The target is a bacterial nucleotidyltransferase domain-containing protein: MIKGISEKEEKIIKNILAKYPYDFYAYGSRVKGDFTRASDLDILLMSDGEILQSDIEKIKNEFNESKVPYRVNISRRDKMEDYFFKLIEADLVKV

The starting binder was a nanobody, numbered here sequentially along its chain: QVQLVESGGGSVQAGGSLRLSCAASGSTSGLLIAGWFRQAPGKEREGVAALVASDGTTYYANSVKGRFTVSLDNAKNTVYLQMNSLKPEDTALYYCAAFFDLRDSSGRTYEETYWGQGTQVTVSA

The two are predicted to dock like this:
């Protein structure tokens, strides 16, 4: 469960992300219990296939233009060091 | 371009404490996650602690939980690792690393990890 997200916000987030052939996971305060209502939403993007940076740009732009009131940060799993991933892996929540 | 410089390593007896610092030169705009890693001779590098820059959420390896604390001072662009109750098995080369969401001169985004050169921690029985 991603904390502090309204049903309206969740629908917007899922509609944006569903346009892309990737798997998305939340990390950070909204899944580990120390969030504030102003906290960013930190999302890790995963794929068995090729991840296109142009898709990342599009996702960021769609969130910037949306009514979601907090910043959404997008990270690529294929650019994240395994050592960082191993530290956060057990707490990830699929979006 | 970001450079990371570790300091604060050294030799200490078991039960002692050390505070490692990782100072970033350049802008930390776009920092997603910063962390500490270690490698003992003949072993693979392992994650020790990580901090999510946006909200301060921390993650720790089970072997250091309750003894080590990672923190970030945004005003100084510095990530710290407070290491208490040190054990001989904590002996390793400690590296800091920072994962960024950056923009190039054309405005295109990219992600990159920067590593420090490492600082040695030696804990004697």
């Amino acid at each position: 469960m991603i904390k502090g997200i309204s049903e309206k916000e969740e629908k917007i987030i899922k509609n944006i992300l569903a346009k892309y052939p990737y798997d998305f996971y939340a990390y950070g305060s909204r899944v580990k219990g120390d969030f504030t209502r102003a906290s960013d939403l930190d999302i890790l993007l995963m794929s068995d296939g090729e991840i296109l940076q142009s898709d990342i740009e599009k996702i960021k732009n769609e969130f910037n233009e949306s009514k979601v009131p907090y910043r959404v940060n997008i990270s690529r799993r294929d650019k994240m060091e395994d050592y960082f991933f191993k530290l956060i892996e057990a707490d990830l929540v699929k979006v | 371009q970001v450079q990371l410089v570790e300091s604060g390593g050294g030799s200490v007896q078991a039960g002692g404490s050390l505070r490692l610092s990782c100072a970033a030169s350049g802008s930390t705009s776009g920092l997603l996650i910063a962390g500490w890693f270690r490698q003992a001779p003949g072993k693979e590098r392992e994650g020790v602690a990580a901090l999510v820059a946006s909200d301060g959420t921390t993650y720790y390896a089970n072997s250091v939980k309750g003894r080590f604390t990672v923190s970030l001072d945004n005003a100084k662009n510095t990530v710290y690792l407070q290491m208490n109750s040190l054990k001989p098995e904590d002996t390793a080369l400690y590296y800091c690393a920072a994962f960024f969401d950056l923009r190039d001169s054309s405005g295109r985004t990219y992600e990159e990890t920067y590593w420090g050169q490492g600082t040695q921690v030696t804990v004697s029985a």

All structures and binding outcomes below are computer predictions, and none was measured.

## Candidate 1: A50F

The mutation A50F, in the binder's CDR2, had a strongly negative predicted effect. Alanine had rested against target F84, and phenylalanine touched both F84 and L87. More hydrophobic contact often helps, but the ring probably crowded a close fit against this helix. The starting design remained the parent.

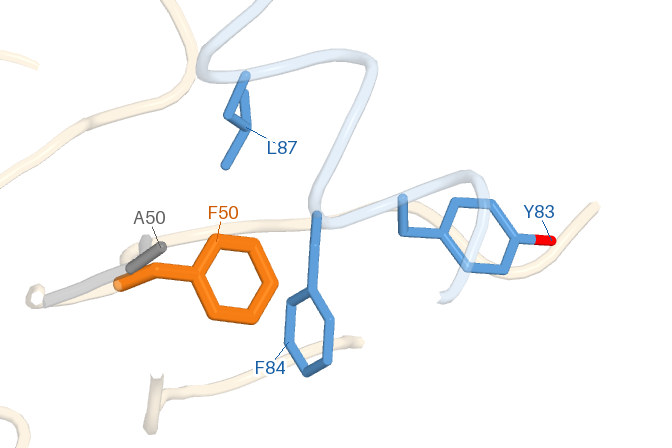
A50F near target Y83, F84 and L87, with the old side chain in gray, the new one in orange and target residues in blue. Dashes in these pictures mark polar contacts in a single prediction; a bond that most other predictions lack is treated as absent in the text.

## Candidate 2: T109Y

In CDR3, T109Y was predicted to be neutral and was not kept. Tyrosine preserved the backbone hydrogen bonds to target Q53 and E57, but traded threonine's side-chain bonds for packing against E57 and K60. The exchange may have been roughly even.

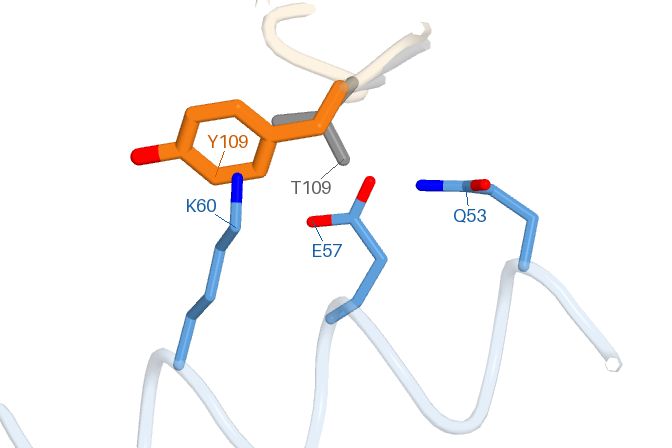
T109Y with target Q53, E57 and K60.

## Candidate 3: I33M

For I33M, in CDR1, the predicted effect was positive. Both side chains lay against target F84, so the contacts alone did not explain the gain. Methionine is longer and more flexible than β-branched isoleucine, and may have settled more easily against the ring. This candidate became the parent.

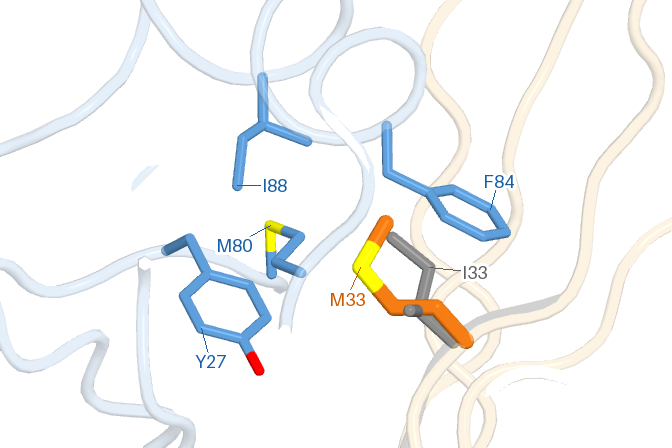
I33M among target Y27, M80, F84 and I88.

## Candidate 4: E111Q

The CDR3 mutation E111Q had a positive predicted effect. Glutamate had lain along target S75, R76 and K79, hydrogen bonding to the R76 backbone. Glutamine kept these contacts and also bonded to the backbone of I74. An amide can donate a hydrogen bond to a backbone carbonyl, which a carboxylate cannot, and this may have helped.

Other contacts shifted too. Binder L32 and F99 reached target S75, for example, while binder R45 left target Y83. E111Q was carried forward alongside I33M.

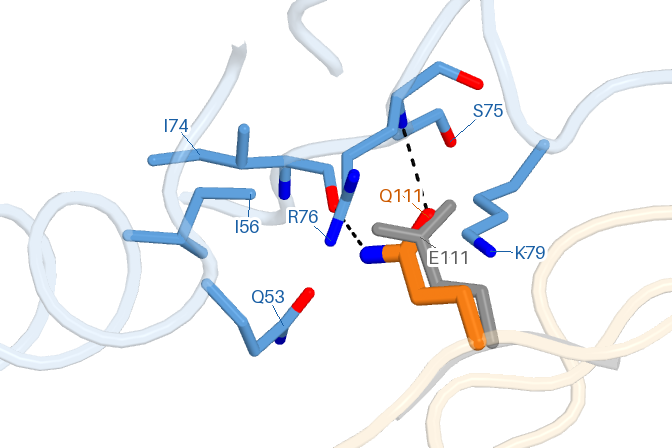
E111Q beside target I74, S75, R76 and K79.

## Candidate 5: Y110N

Y110N, in CDR3, made no appreciable difference to the prediction. Tyrosine had only grazed target Q53, and asparagine merely brushed Q53 and K79, so little seemed to depend on this side chain. A new hydrogen bond from binder D101 to target Q53 brought no evident benefit. The parent was unchanged.

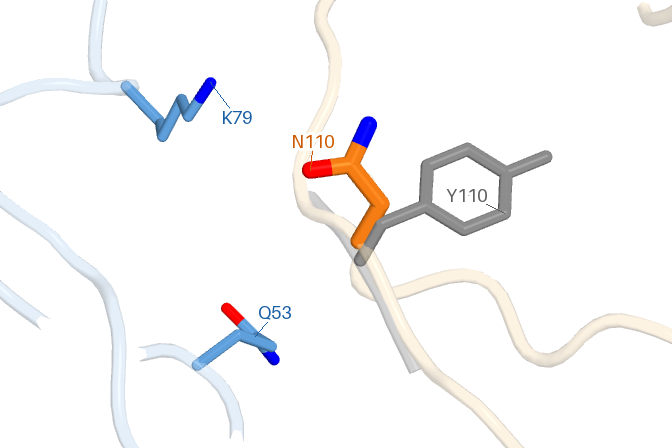
Y110N near target Q53 and K79.

## Candidate 6: T57H

The predicted effect of T57H, in CDR2, was neutral. Histidine sat against the target loop at G28, S29 and K32, but lacked threonine's hydrogen bond to the S29 backbone. Binder T58 and Y59 lost their contacts with target K32, while framework residues gained contact with target Y83 and F84, possibly compensating. The mutation was dropped.

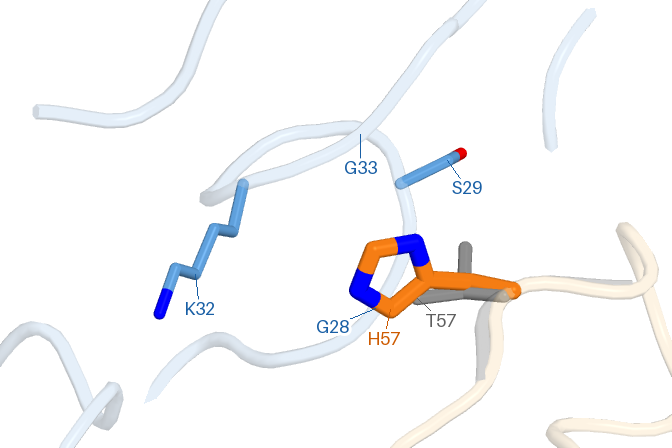
T57H against target G28, S29, K32 and G33.

## Candidate 7: T109R

With T109R in CDR3, the predicted effect was again neutral. Arginine lay against target Q53 and E57, but threonine's hydrogen bonds were gone and a positive charge now sat near target K60. Since tyrosine had also been tolerated, threonine's side-chain bonds appeared dispensable. The parent kept T109.

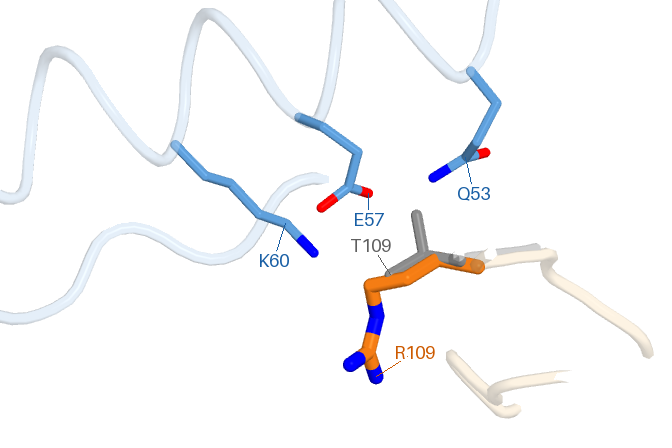
T109R with target Q53, E57 and K60.

## Candidate 8: D55G

D55G, in CDR2, came out positive in the prediction. Aspartate had touched target S29 and hydrogen bonded to its side chain and backbone, but it also sat close to the negatively charged target D42. Glycine made no lasting contact at all.

Relief of charge repulsion probably outweighed the lost bonds, although glycine's backbone freedom may also have contributed. The new parent carried I33M, D55G and E111Q.

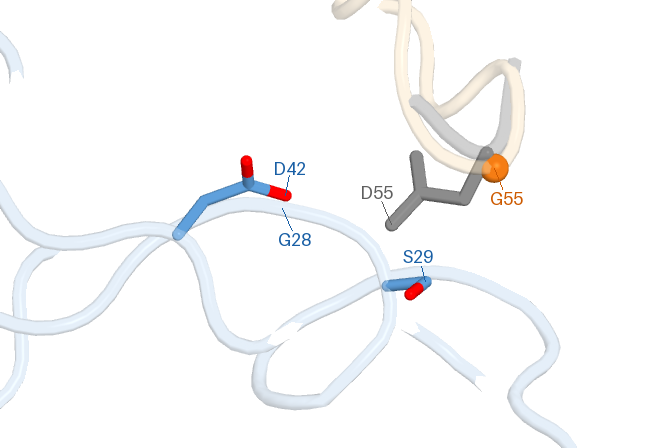
D55G near target G28, S29 and D42.

## Candidate 9: Q111E

Restoring glutamate in CDR3 with Q111E had a neutral predicted effect. The hydrogen bond to the target I74 backbone disappeared, while the R76 backbone bond and the packing along S75, R76 and K79 survived. Neighboring binder residues rearranged, with F99 touching target F84.

Glutamine's earlier advantage was thus not reproduced once D55G was present, a reason not to give the I74 bond too much weight. Q111 stayed in the parent.

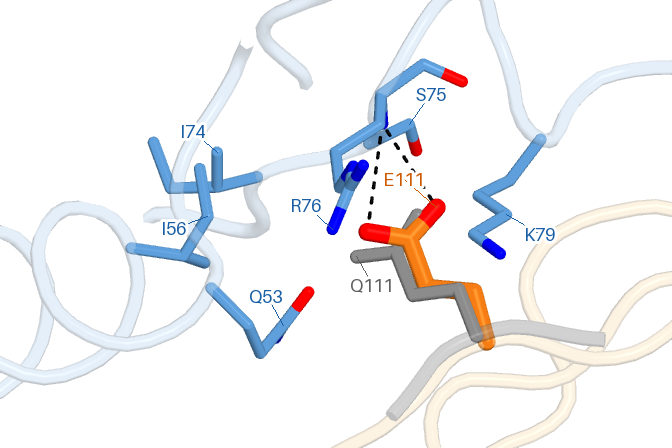
Q111E beside target I74, S75, R76 and K79.

## Candidate 10: R108T

The CDR3 mutation R108T left predicted binding essentially unchanged. Arginine had made only glancing contact with target E57, and threonine made no persistent contact. Opposite charges can look like a useful pair, but these had formed no salt bridge, so there was probably little to lose. The mutation was not retained.

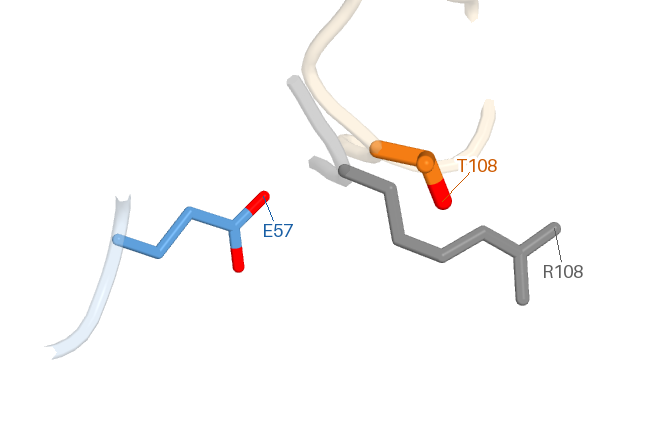
R108T near target E57.

## Candidate 11: A98L

For A98L, also in CDR3, the predicted effect was neutral. Alanine had just skimmed target F84, and leucine did not engage the target despite its size. The added bulk presumably pointed away from the interface. The parent stayed as it was.

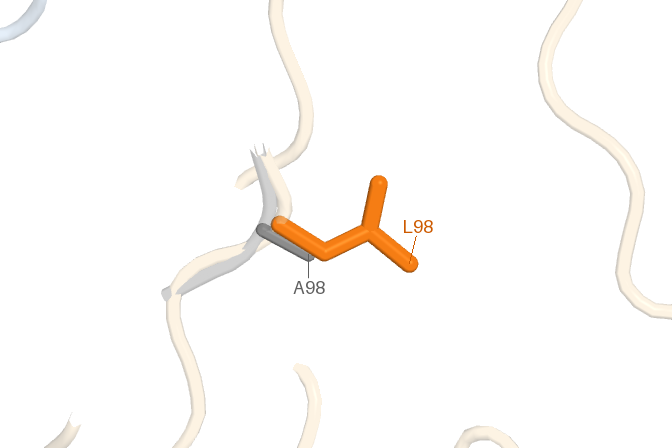
A98L, with no target residue close enough to be drawn.

## Candidate 12: A97S

A97S, at the base of CDR3, proved neutral in the prediction. Serine kept alanine's packing against target Y83 and F84 and added a hydrogen bond to Y83. Elsewhere, binder S54 lost its bond to target D42. A small polar group evidently fitted beside these rings, but gave no net gain, and A97 was kept.

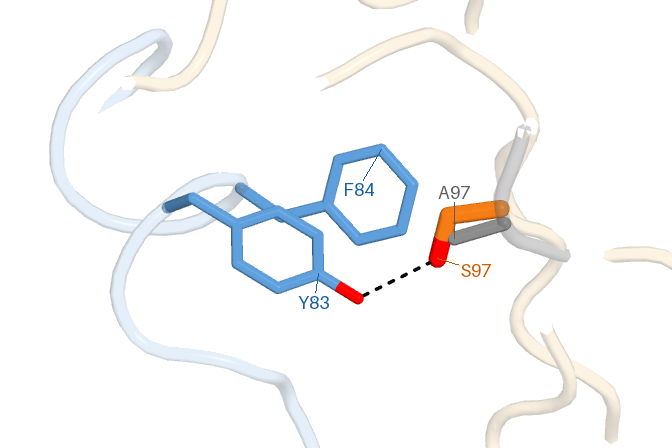
A97S against target Y83 and F84.

## Candidate 13: T113D

The prediction registered no clear effect for T113D, in CDR3. Threonine had touched only target E81. Aspartate also reached Y83 and F84, and hydrogen bonded to Y83 and the E81 backbone. The cost of shedding water from a charged group, or the loss of the bond between binder S54 and target D42, may have canceled these additions. The mutation was set aside.

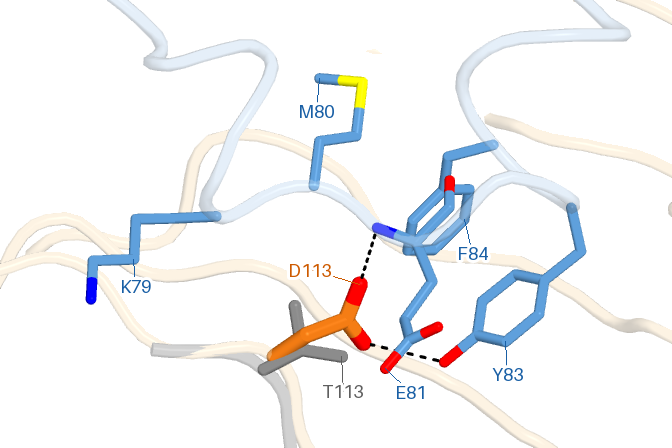
T113D near target E81, Y83 and F84.

## Candidate 14: F99L

F99L, in CDR3, had a neutral predicted effect. Phenylalanine had spanned target S75, K79 and M80. Leucine retained K79 and M80, and binder M33 now touched target M80 as well. A smaller hydrophobic side chain apparently sufficed here, though the parent kept F99.

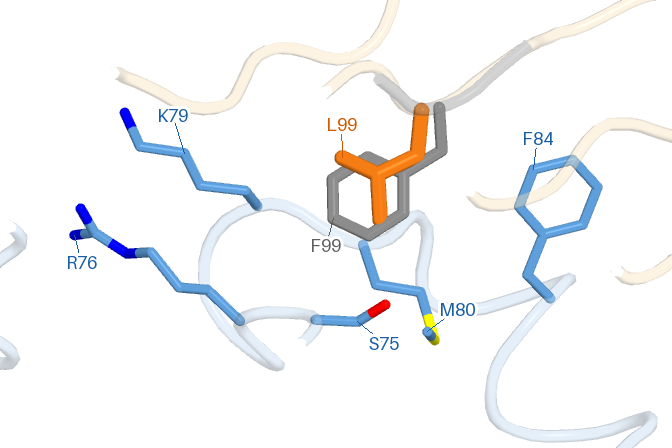
F99L among target S75, K79, M80 and F84.

## Candidate 15: T113V

The predicted effect of the CDR3 mutation T113V was neither positive nor negative. Valine has nearly the shape of threonine and lay against target E81 just as threonine had. Together with T113D, this suggested that the position had little preference between polar and nonpolar groups. The parent did not change.

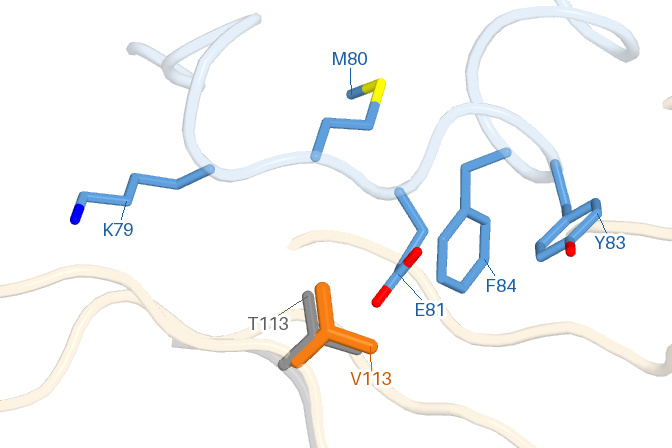
T113V near target E81, Y83 and F84.

## Candidate 16: G35N

In CDR1, G35N had a negative predicted effect. Glycine had scarcely met target F84, whereas asparagine pressed against it. Binder A50 shifted from target F84 to L87, and binder A97 lost target Y83. The polar amide probably intruded on space that the F84 ring needed, echoing the crowding inferred for A50F. G35 was retained.

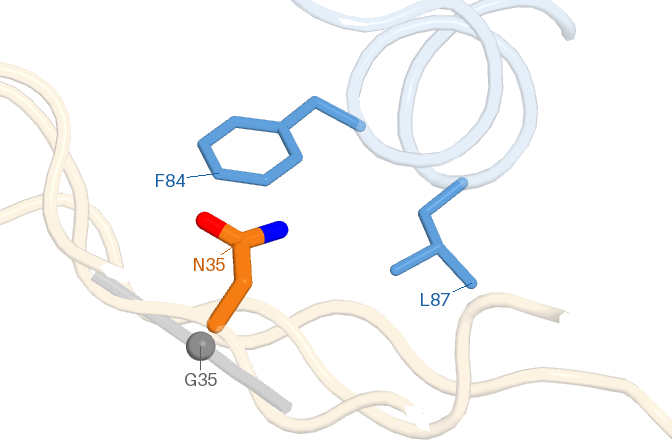
G35N beside target F84 and L87.

## Candidate 17: F99W

For F99W, in CDR3, the predicted effect was negative. Tryptophan kept phenylalanine's contacts with target S75, K79 and M80 and added R76. However, binder T113 lost target E81, and the contacts of binder S54 with target D42 and binder A97 with target Y83 also lapsed.

The S54 and A97 losses had been tolerated with F99L, so they were unlikely to be the whole explanation. More plausibly, the site accepted leucine or phenylalanine but was strained by the larger indole. The mutation was discarded.

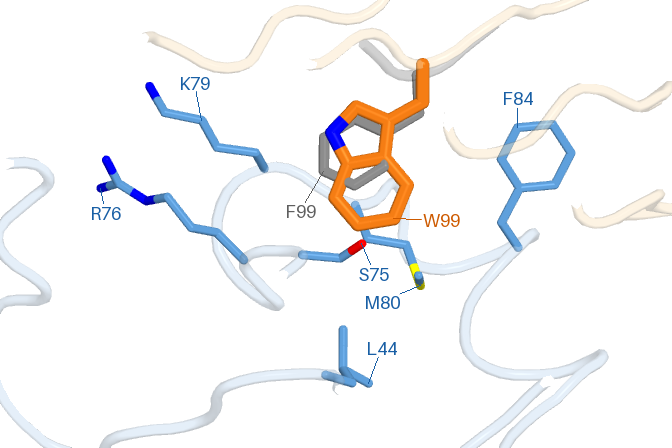
F99W among target S75, R76, K79 and M80.

## Candidate 18: Q111D

Q111D, in CDR3, gave a negative predicted effect. Aspartate still hydrogen bonded to the target R76 backbone and touched K79, but lost the I74 bond and the packing along S75 and R76. Glutamate had the same charge, also lacked the I74 bond, and was tolerated. The likelier problem was therefore length, with aspartate too short to lie along the strand. The parent kept Q111.

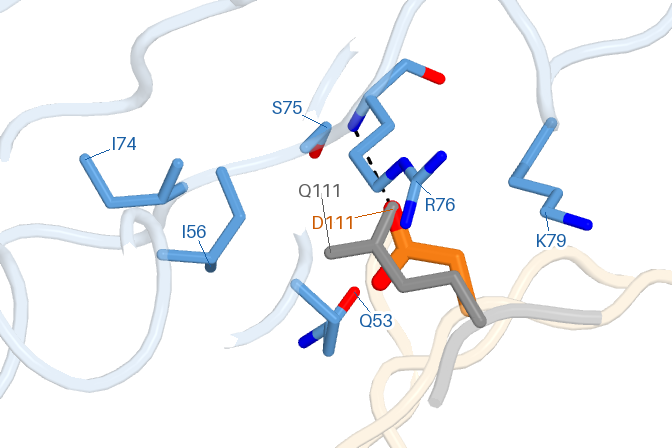
Q111D beside target I74, S75, R76 and K79.

## The final design

The best design combined I33M, D55G and E111Q. Its predicted binding was far better than that of the starting nanobody, and its interface was modeled with confidence.

Final sequence: QVQLVESGGGSVQAGGSLRLSCAASGSTSGLLMAGWFRQAPGKEREGVAALVASGGTTYYANSVKGRFTVSLDNAKNTVYLQMNSLKPEDTALYYCAAFFDLRDSSGRTYQETYWGQGTQVTVSA

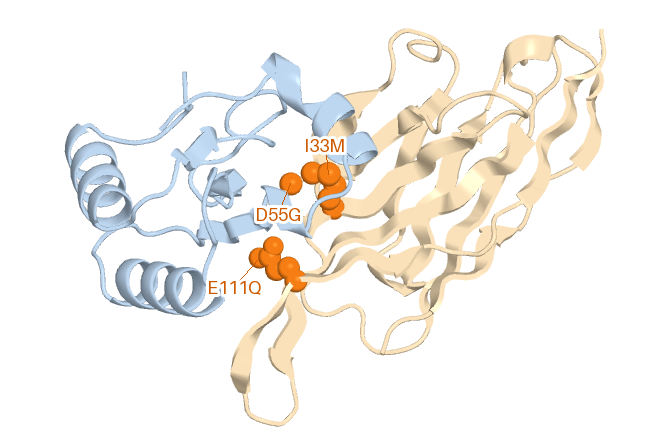
The final complex, with the target in pale blue, the binder in pale orange and side chains that differ from the start as orange spheres.

## What the predictions favored

The predictions favored a close fit around target F84. Methionine was preferred to isoleucine at binder position 33, and in the final model it touched target Y27, F84 and I88. The surrounding binder residues were best left small: glycine at 35, alanine at 50, and alanine or serine at 97. Binder position 99, against target K79 and M80, suited a medium-sized hydrophobic residue such as phenylalanine or leucine.

Along the target strand from I74 to R76, binder position 111 called for a long polar side chain, with glutamine at least as good as glutamate. Near target D42, glycine was favored over aspartate at binder position 55. Binder positions 57, 98, 108, 109, 110 and 113 tolerated the mutations tried without improving.

The final interface also included binder Y59 against target K32, L87, I88 and D91, a salt bridge from binder D101 to target K60, and framework F37 and W115 against target Y83 and E81, respectively. These binder residues were never mutated, so their importance remained untested.

The changes to avoid, according to the predictions, were added bulk at binder positions 35 and 50, tryptophan at 99, and aspartate at 55 or 111. Fit and charge compatibility appeared to matter more than simply adding contacts.